# Fitting a helical minibinder to a fungal kinase-like protein

How does a small protein cover a greasy surface while satisfying the polar groups around it? That is the problem at this site on a kinase-like protein from Linnemannia elongata AG-77, where valine, leucine and phenylalanine side chains lie among charged residues and histidines. Burying hydrocarbon is favorable, but taking water from a polar group is costly unless a new partner replaces it.

Target sequence: MQLYQPRDFHALLVNRAPLSVAEIRFFGRQLVAGLSHIHEAGIRHCDLKPENVLVDAGMQLKITDLGLAEESSVLSKRTAGTPGYWAPEVLEGKLHTDKIDVFSLGVIFHQMFSKKRLSITDG

Starting binder sequence: SLSGRDIEEAFAEFFRALDRELARAGGSEPPHVVFLRVFAEFMRKIDPLMKRKAREERRRALGQ

Modelled complex:
Amino acid sequence: MQLYQPRDFHALLVNRAPLSVAEIRFFGRQLVAGLSHIHEAGIRHCDLKPENVLVDAGMQLKITDLGLAEESSVLSKRTAGTPGYWAPEVLEGKLHTDKIDVFSLGVIFHQMFSKKRLSITDG
Amino acid sequence: SLSGRDIEEAFAEFFRALDRELARAGGSEPPHVVFLRVFAEFMRKIDPLMKRKAREERRRALGQ
Repeated sequence: MQLYQPRDFHALLVNRAPLSVAEIRFFGRQLVAGLSHIHEAGIRHCDLKPENVLVDAGMQLKITDLGLAEESSVLSKRTAGTPGYWAPEVLEGKLHTDKIDVFSLGVIFHQMFSKKRLSITDG
Repeated sequence: SLSGRDIEEAFAEFFRALDRELARAGGSEPPHVVFLRVFAEFMRKIDPLMKRKAREERRRALGQ
């Protein structure tokens, strides 16, 4: 039994980024599947970030925390969530769609490839 | 109409494009730079798909 497990993907990235391409595909596939499930259910997450991705003992990822979620059918201008993960249209106060979650996922992928984090906007 | 499977299919294509570009670069570019370039093109390509999805969902909500 491992005594320390990262509770969320943020902790994993702080300790292990940059990840190998194999690790990025392993975790990335799970993130894509998780987001696909959420979007298929008609839900826009709106606050996708590593802190909202739980990690279990088998290194399986689960997207959680739907407290800011919206229905996918709603055209929204809401500026909520975490600034470092906002799509440009959210930052600009424009109408946005489920694409904002895809952009946020791209920021997470970038963090997997890079030592640099967007920490100035995490606070 | 569109489904969450469209997201999975779009990302499958994204990962294939990323693999091609990483191989083509052959280490001449940092992987995060390659990622940013491929991801920017990916975002450009999915924008029309997401706009169509949003229109269809709104039309359904309005009873049309």

Every structure and binding outcome here comes from computation, with nothing measured in a laboratory.

The 64-residue binder lays two helices against the site. In the first, Phe11 sits against target Val32, Val102, Leu105 and Phe109. In the second, Phe35 meets target Gly106, Phe109, His110 and Phe113. Each variant is compared with the parent sequence, the best design up to that point. All changes are in the binder, and target residues are marked as such.

## Gly4 to Tyr, His32 to Thr

What happens when the first helix gains a ring and the second loses one?

Prediction: The modelled interface deteriorates sharply, and no reliable pose emerges. In the parent, Gly4 hydrogen-bonds through its backbone to target Ser36, while His32 rests on target Phe113 and Ser114. Tyrosine may crowd the close backbone approach, or threonine may fall short.

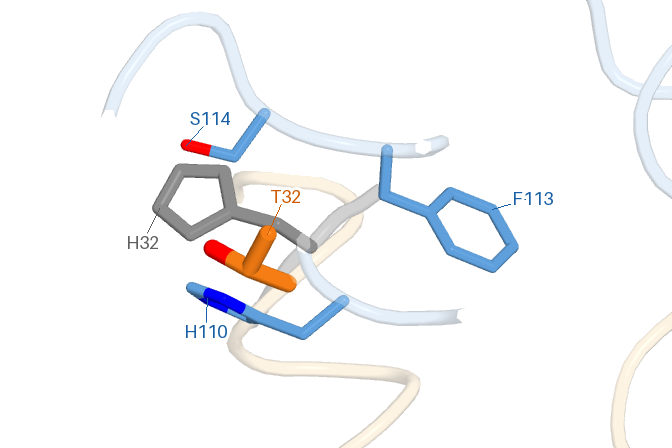
His32 to Thr, laid onto the parent pose near target His110, Phe113 and Ser114, with the old side chain gray, the new one orange and target residues blue. Dashes in these pictures mark polar contacts in a single prediction; the text goes by what most predictions agree on, which may be fewer bonds.

## Glu8 to Val, Asp47 to Thr

How does the binder fare with an acid removed from each helix?

Prediction: Predicted binding is essentially unchanged, and the parent sequence stays. Glu8 lies against target Ser36, whereas valine only grazes it and target Val32. Thr47 still touches target Lys99 but gives up the salt bridge, which therefore seems dispensable in this setting.

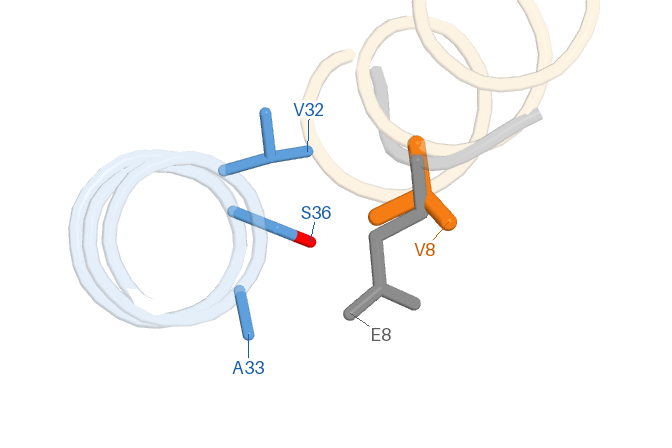
Glu8 to Val beside target Val32, Ala33 and Ser36.

## His32 to Phe, Phe35 to Pro, Phe42 to Tyr

What follows from rearranging the rings along the second helix?

Prediction: Predicted binding is greatly reduced, with no dependable pose. Proline removes the broad contact of Phe35 and cannot donate a helical hydrogen bond, making it a likely cause. However, the ring against target Phe113 and Ser114 also changes, and Tyr42 may bring a hydroxyl toward nonpolar target Val102.

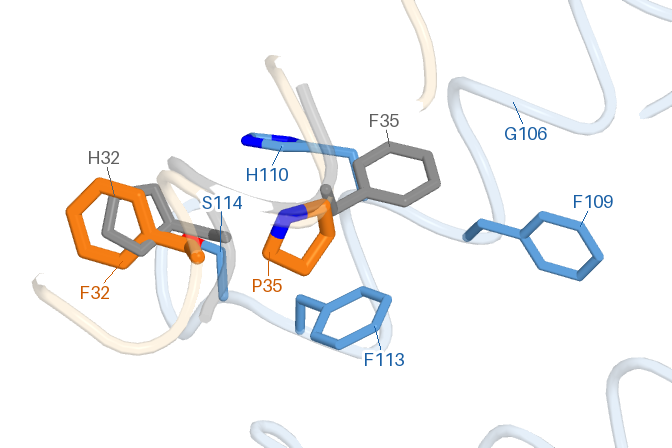
Phe35 to Pro and His32 to Phe, laid onto the parent pose near target Phe109, His110 and Phe113.

## Leu22 to Trp, Phe39 to Met

Does it matter which hydrophobic side chains the helices carry?

Prediction: The modelled interface deteriorates badly, and the binder's placement becomes uncertain. In the parent, Leu22 touches target Val21 and Phe39 covers target Gly106. Glycine leaves room that a flat ring may fill better than flexible methionine, while tryptophan may be too bulky at position 22.

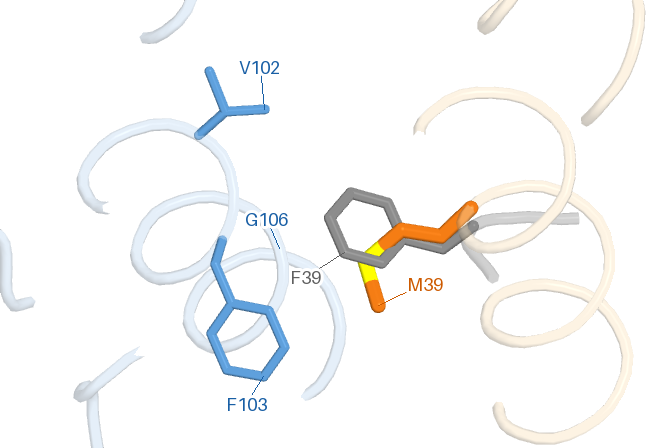
Phe39 to Met, laid onto the parent pose near target Val102, Phe103 and Gly106.

## Leu36 to Asn, Met50 to Asn, Glu57 to Asn

How does the second helix respond to these small amides?

Prediction: Predicted binding is reduced, and the pose is unreliable. The original side chains touch target His110, the target Asp98–Lys99 pair and target Ser73, respectively. Asparagine offers little nonpolar surface and favors helices less, so both packing and folding could suffer.

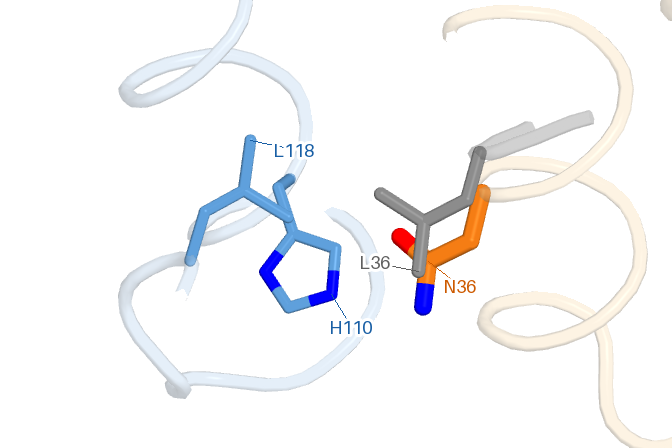
Leu36 to Asn near target His110 and Leu118.

## Ser3 to Thr, His32 to Glu, Ala61 to Glu

What comes of an extra methyl near the N-terminus and new acids on the second helix?

Prediction: The modelled interface improves, and this variant becomes the parent sequence. Position 32 shifts from target Phe113 to target His110, whose ring can donate a hydrogen bond to glutamate, and keeps touching target Ser114. Thr3 brushes target His39 and Glu40, while Glu61 loses alanine's faint contact with target Ser73.

Elsewhere, Ile46 leaves target Val102, and the Leu2 backbone gains hydrogen bonds to target His39 and Asp98. The new bond from Glu32 plausibly helps, but its share cannot be separated.

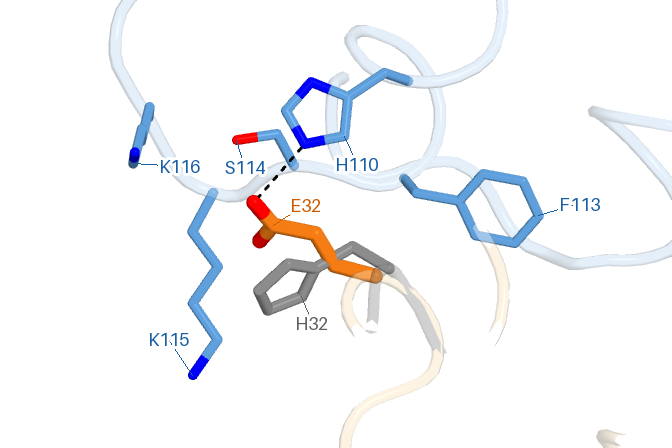
His32 to Glu among target His110, Phe113, Ser114, Lys115 and Lys116.

## Arg5 to Asn, Asp19 to Asn, Phe35 to Ser

What if neutral polar groups replace charges and a ring?

Prediction: Predicted binding falls steeply, and no convincing pose remains. Arg5 only skims target Ser36 and Glu40, but Asp19 forms a salt bridge with target Arg25 that asparagine cannot. Serine probably also leaves bare the target surface around Phe109 and Phe113.

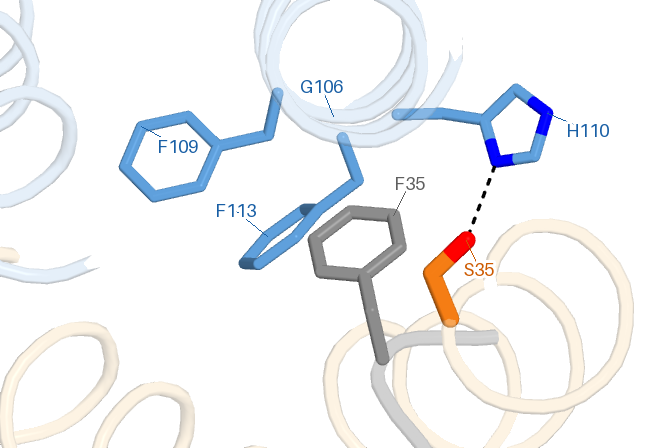
Phe35 to Ser facing target Gly106, Phe109, His110 and Phe113.

## Leu18 to Phe, Phe42 to Met

What happens when the first helix gains a phenyl ring as the second gives one up?

Prediction: Predicted binding is improved, and both changes are carried forward. Phe18 meets target Phe113 as leucine does, perhaps benefiting from ring-against-ring packing. Met42 touches target Val102 more lightly than phenylalanine. Leu22 regains contact with target Val21, and the Leu2 backbone bonds to target Arg44, so the gain may reflect a wider settling.

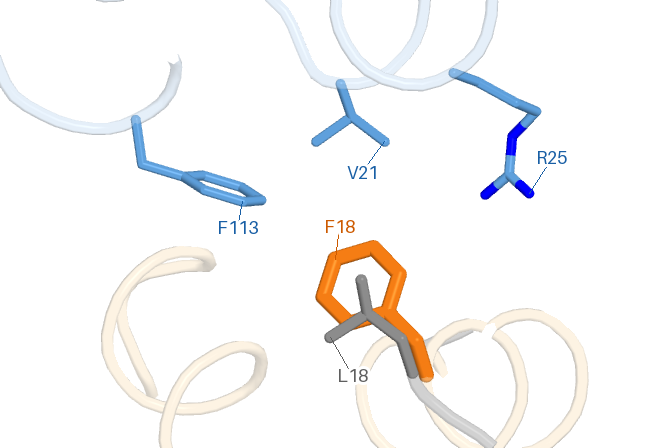
Leu18 to Phe near target Val21, Arg25 and Phe113.

## Leu2 to Val, Glu8 to Leu, Asp19 to Glu

How much do these changes in length and polarity matter?

Prediction: The modelled interface deteriorates severely, leaving no trustworthy pose. In this parent, Leu2 lies on target Asp98 and Glu8 hydrogen-bonds to target Ser36, which leucine's side chain cannot do. Glu19 keeps its charge, but its extra length may suit target Arg25 less well.

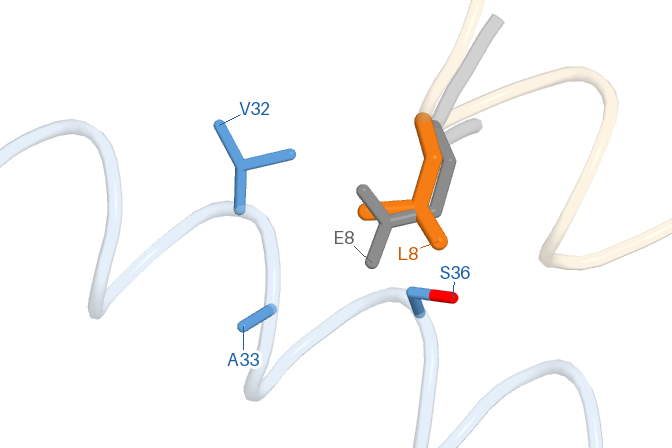
Glu8 to Leu beside target Val32, Ala33 and Ser36.

## Phe14 to Leu, Ala40 to Pro, Ile46 to Leu

What is the effect of new leucines together with a mid-helix proline?

Prediction: The modelled interface improves, giving a new parent sequence. Leu14 loses phenylalanine's contact with target Phe109, position 40 has no steady target contact before or after, and Leu46 meets target Val102 as isoleucine does in the parent. Phe39 gains target Phe103, while Leu22 loses target Val21. These contacts do not explain the gain well, though proline might adjust the helix's shape.

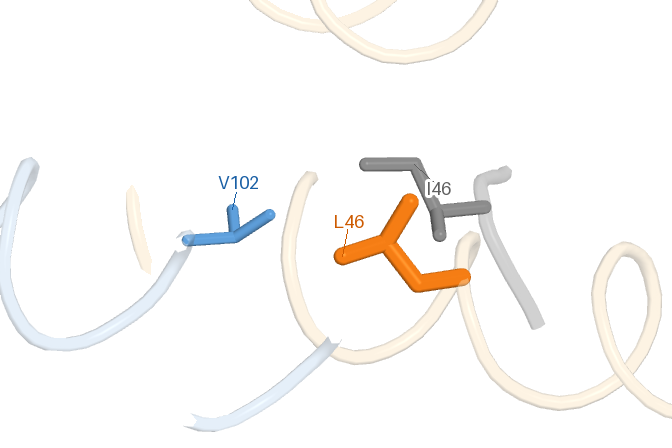
Ile46 to Leu beside target Val102.

## Leu2 to Asn, Glu8 to Ile, Met50 to Asp

What results from redistributing polar and nonpolar groups?

Prediction: Predicted binding is reduced. Asp50 gains a salt bridge to target Lys99 and a hydrogen bond to target Thr97, but loses methionine's contact with target Leu95. Ile8 touches target Ser36 without bonding to it, and Asn2 disengages. The pose shifts, breaking the backbone bonds from Gly4 and Arg5 to target Glu40. The new contacts apparently do not repay these losses.

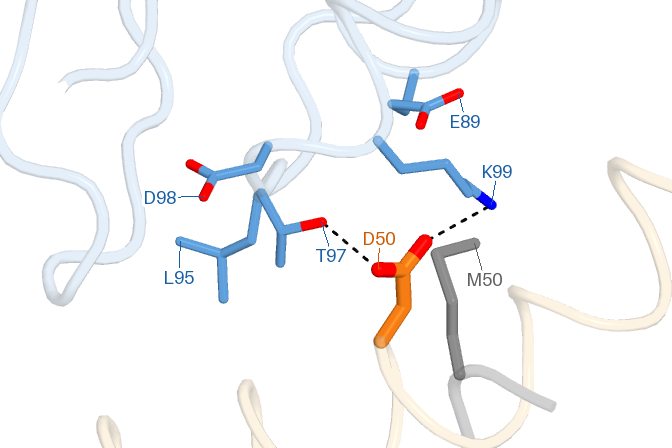
Met50 to Asp near target Leu95, Thr97, Asp98 and Lys99.

## Gly4 to Thr, Pro40 to Phe, Asp47 to Trp

What does added bulk do at these positions?

Prediction: Predicted binding drops greatly, and the pose is unresolved. Threonine may obstruct the approach of the Gly4 backbone to target Ser36 and Glu40. Trp47 cannot form a salt bridge with target Lys99, although losing that bridge is tolerated earlier. Replacing Pro40 could also reshape the helix.

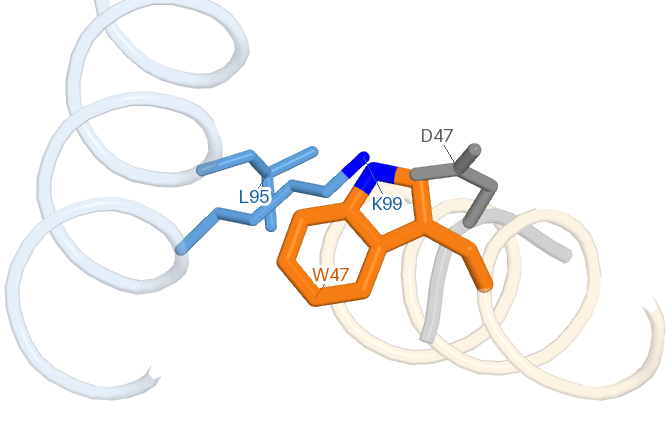
Asp47 to Trp, laid onto the parent pose near target Leu95 and Lys99.

## Leu2 to Tyr, Phe15 to Trp

How do larger aromatic groups fare in the N-terminal loop and first helix?

Prediction: The modelled interface deteriorates. Trp15 extends beyond target Phe109 to target Ile24 and Phe113, but Tyr2 loses leucine's hold on target Arg44 and Asp98. Phe35 also leaves target Gly106 and His110, and Phe39 leaves target Phe103. Extra contact in one place seems to come at the expense of central packing.

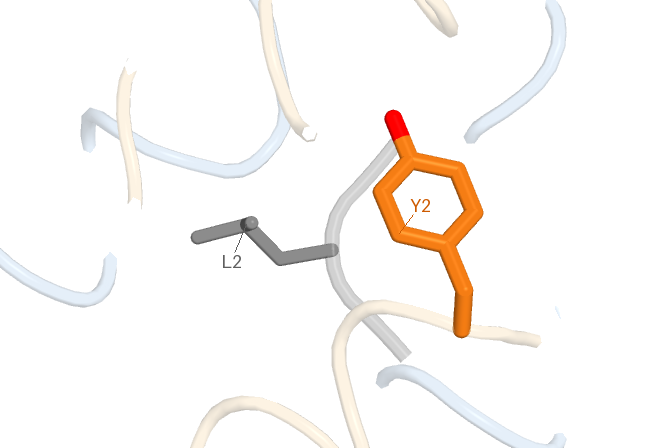
Leu2 to Tyr, with the old binder laid onto the new pose and no target residue close enough to draw.

## Gly4 to Arg, Met50 to Glu

What happens when each helix acquires a charge?

Prediction: Predicted binding is reduced. Arg4 forms a salt bridge with target Glu40, replacing glycine's backbone bonds. Glu50 hydrogen-bonds to target Thr97 and the backbone of target Lys99, but leaves target Leu95. Arg5 and Glu8 lose their hydrogen bonds, and Ile7 comes off target Leu35, suggesting a less snug first helix.

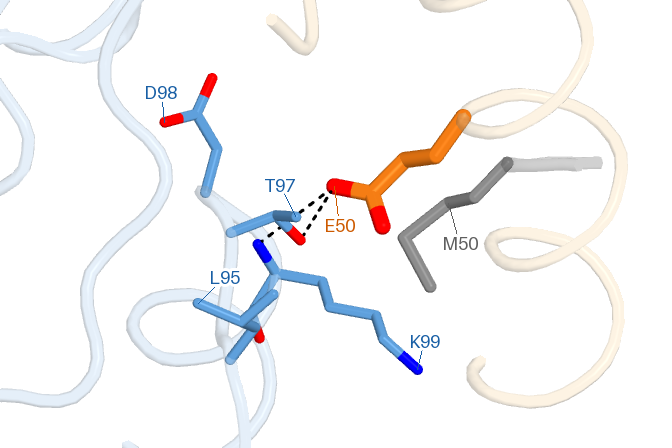
Met50 to Glu near target Leu95, Thr97, Asp98 and Lys99.

## Phe18 to Trp, Met43 to Asp

What follows from a larger ring and a new acid?

Prediction: The modelled interface deteriorates drastically, with no credible pose. Met43 spans target Lys99, Val102 and Phe103, so aspartate would put a charge against largely nonpolar surface. Trp18 may also outgrow the space beside target Phe113.

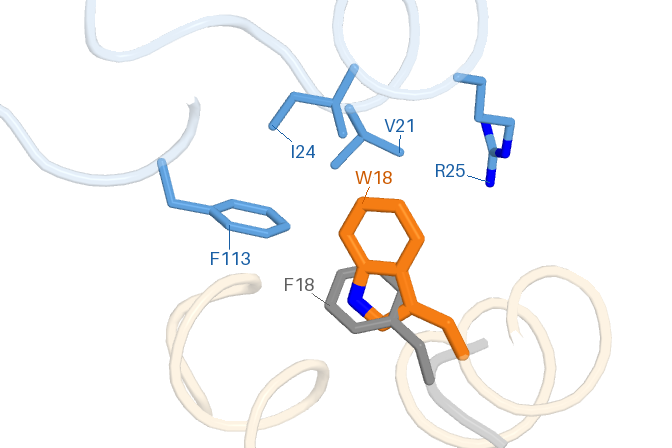
Phe18 to Trp near target Val21, Ile24, Arg25 and Phe113.

## Glu8 to Val, Phe18 to Leu, Leu36 to Arg

How do previously seen side chains behave alongside a new arginine?

Prediction: Predicted binding is reduced. Val8 trades the hydrogen bond to target Ser36 for contact with target Val32. Leu18 and Arg36 keep their partners, target Phe113 and His110, while Met50 loses target Leu95. Since Val8 is tolerated in an earlier variant, the smaller Leu18 or charged Arg36 may matter more.

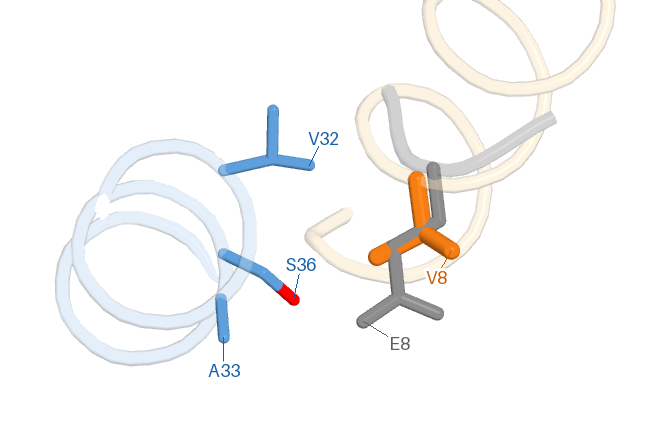
Glu8 to Val near target Val32, Ala33 and Ser36.

## Leu2 to Ala, Phe35 to Leu, Asp47 to Thr

What comes of trimming these side chains?

Prediction: Predicted binding is far weaker, and no stable placement is found. Leucine stays hydrophobic but probably cannot match the reach of Phe35 from target Gly106 to Phe113. Ala2 offers less surface to target Asp98. Thr47, tolerated before, removes the charge facing target Lys99.

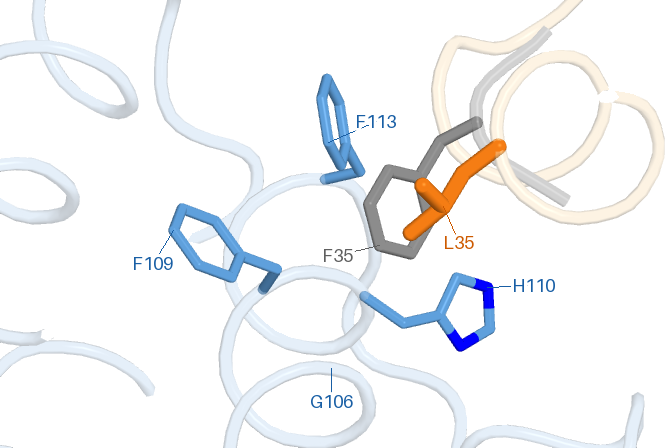
Phe35 to Leu, laid onto the parent pose near target Gly106, Phe109, His110 and Phe113.

## Asp19 to Pro, Phe39 to Tyr

What do a proline in the first helix and a hydroxyl on the second do?

Prediction: The modelled interface deteriorates greatly, and its geometry is uncertain. Pro19 removes the salt bridge to target Arg25 and may distort the helix. Phe39 lies against target Phe103 and Gly106, where a buried hydroxyl might lack a partner.

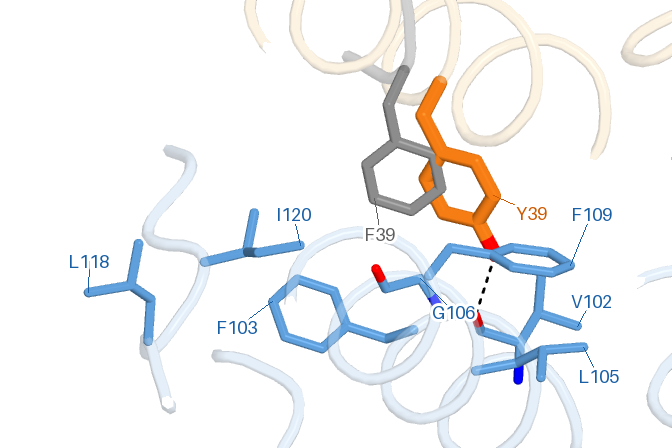
Phe39 to Tyr near target Val102, Phe103, Gly106 and Phe109.

## Leu36 to Lys, Leu46 to Ala

What happens when these leucines become a base and a methyl group?

Prediction: Predicted binding is greatly reduced. Lys36 still touches target His110, but Ala46 loses target Val102 and only brushes target Lys99. Nearby Met50 comes away from target Leu95 and Lys99, suggesting that this stretch of helix loses its support.

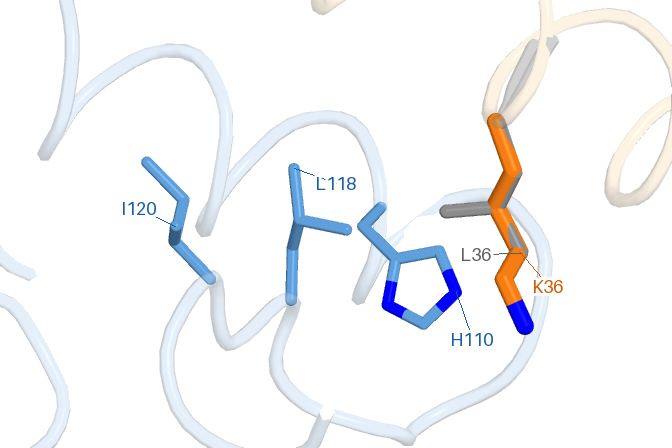
Leu36 to Lys near target His110, Leu118 and Ile120.

## What this target asks of a binder

The best design carries Ser3 to Thr, Phe14 to Leu, Leu18 to Phe, His32 to Glu, Ala40 to Pro, Phe42 to Met, Ile46 to Leu and Ala61 to Glu. Its predicted binding is much improved over the start, with a confidently modelled interface.

Final binder sequence: SLTGRDIEEAFAELFRAFDRELARAGGSEPPEVVFLRVFPEMMRKLDPLMKRKAREERRRELGQ

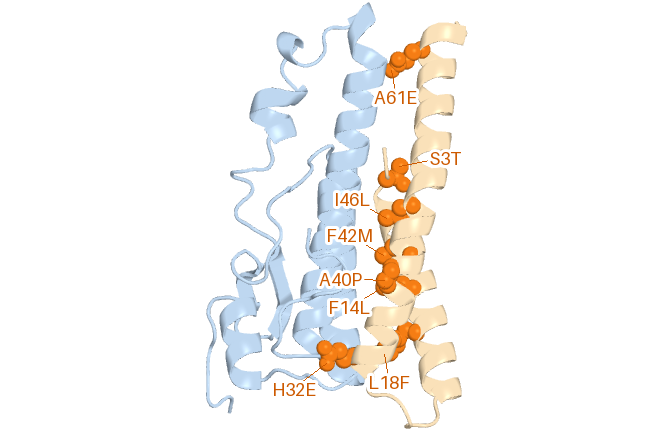
The whole final complex, with the target pale blue, the binder pale orange and side chains that differ from the start shown as orange spheres.

Because changes always come in groups, preferences at single positions remain inferences. The predictions favor an aromatic center, with binder Phe11, Phe15, Phe18, Phe35 and Phe39 covering the target helix from Val102 to Phe113. Beside it, they favor substantial nonpolar side chains: Leu36 on target His110, Met42, Met43 and Leu46 around target Val102, and Met50 on target Leu95.

At the rim, they favor Glu32 bonding to target His110 and Asp19 pairing with target Arg25. Leu2 and compact Gly4 go with backbone hydrogen bonds to target Arg44, Asp98, Ser36 and Glu40. The acids at binder positions 8 and 47 appear more negotiable.

The predictions count against variants that replace Phe35 or Phe39, enlarge Gly4, shrink Leu46, or make positions 36, 43 or 50 polar. A new salt bridge or a larger ring is not enough when the surrounding modelled contacts are lost.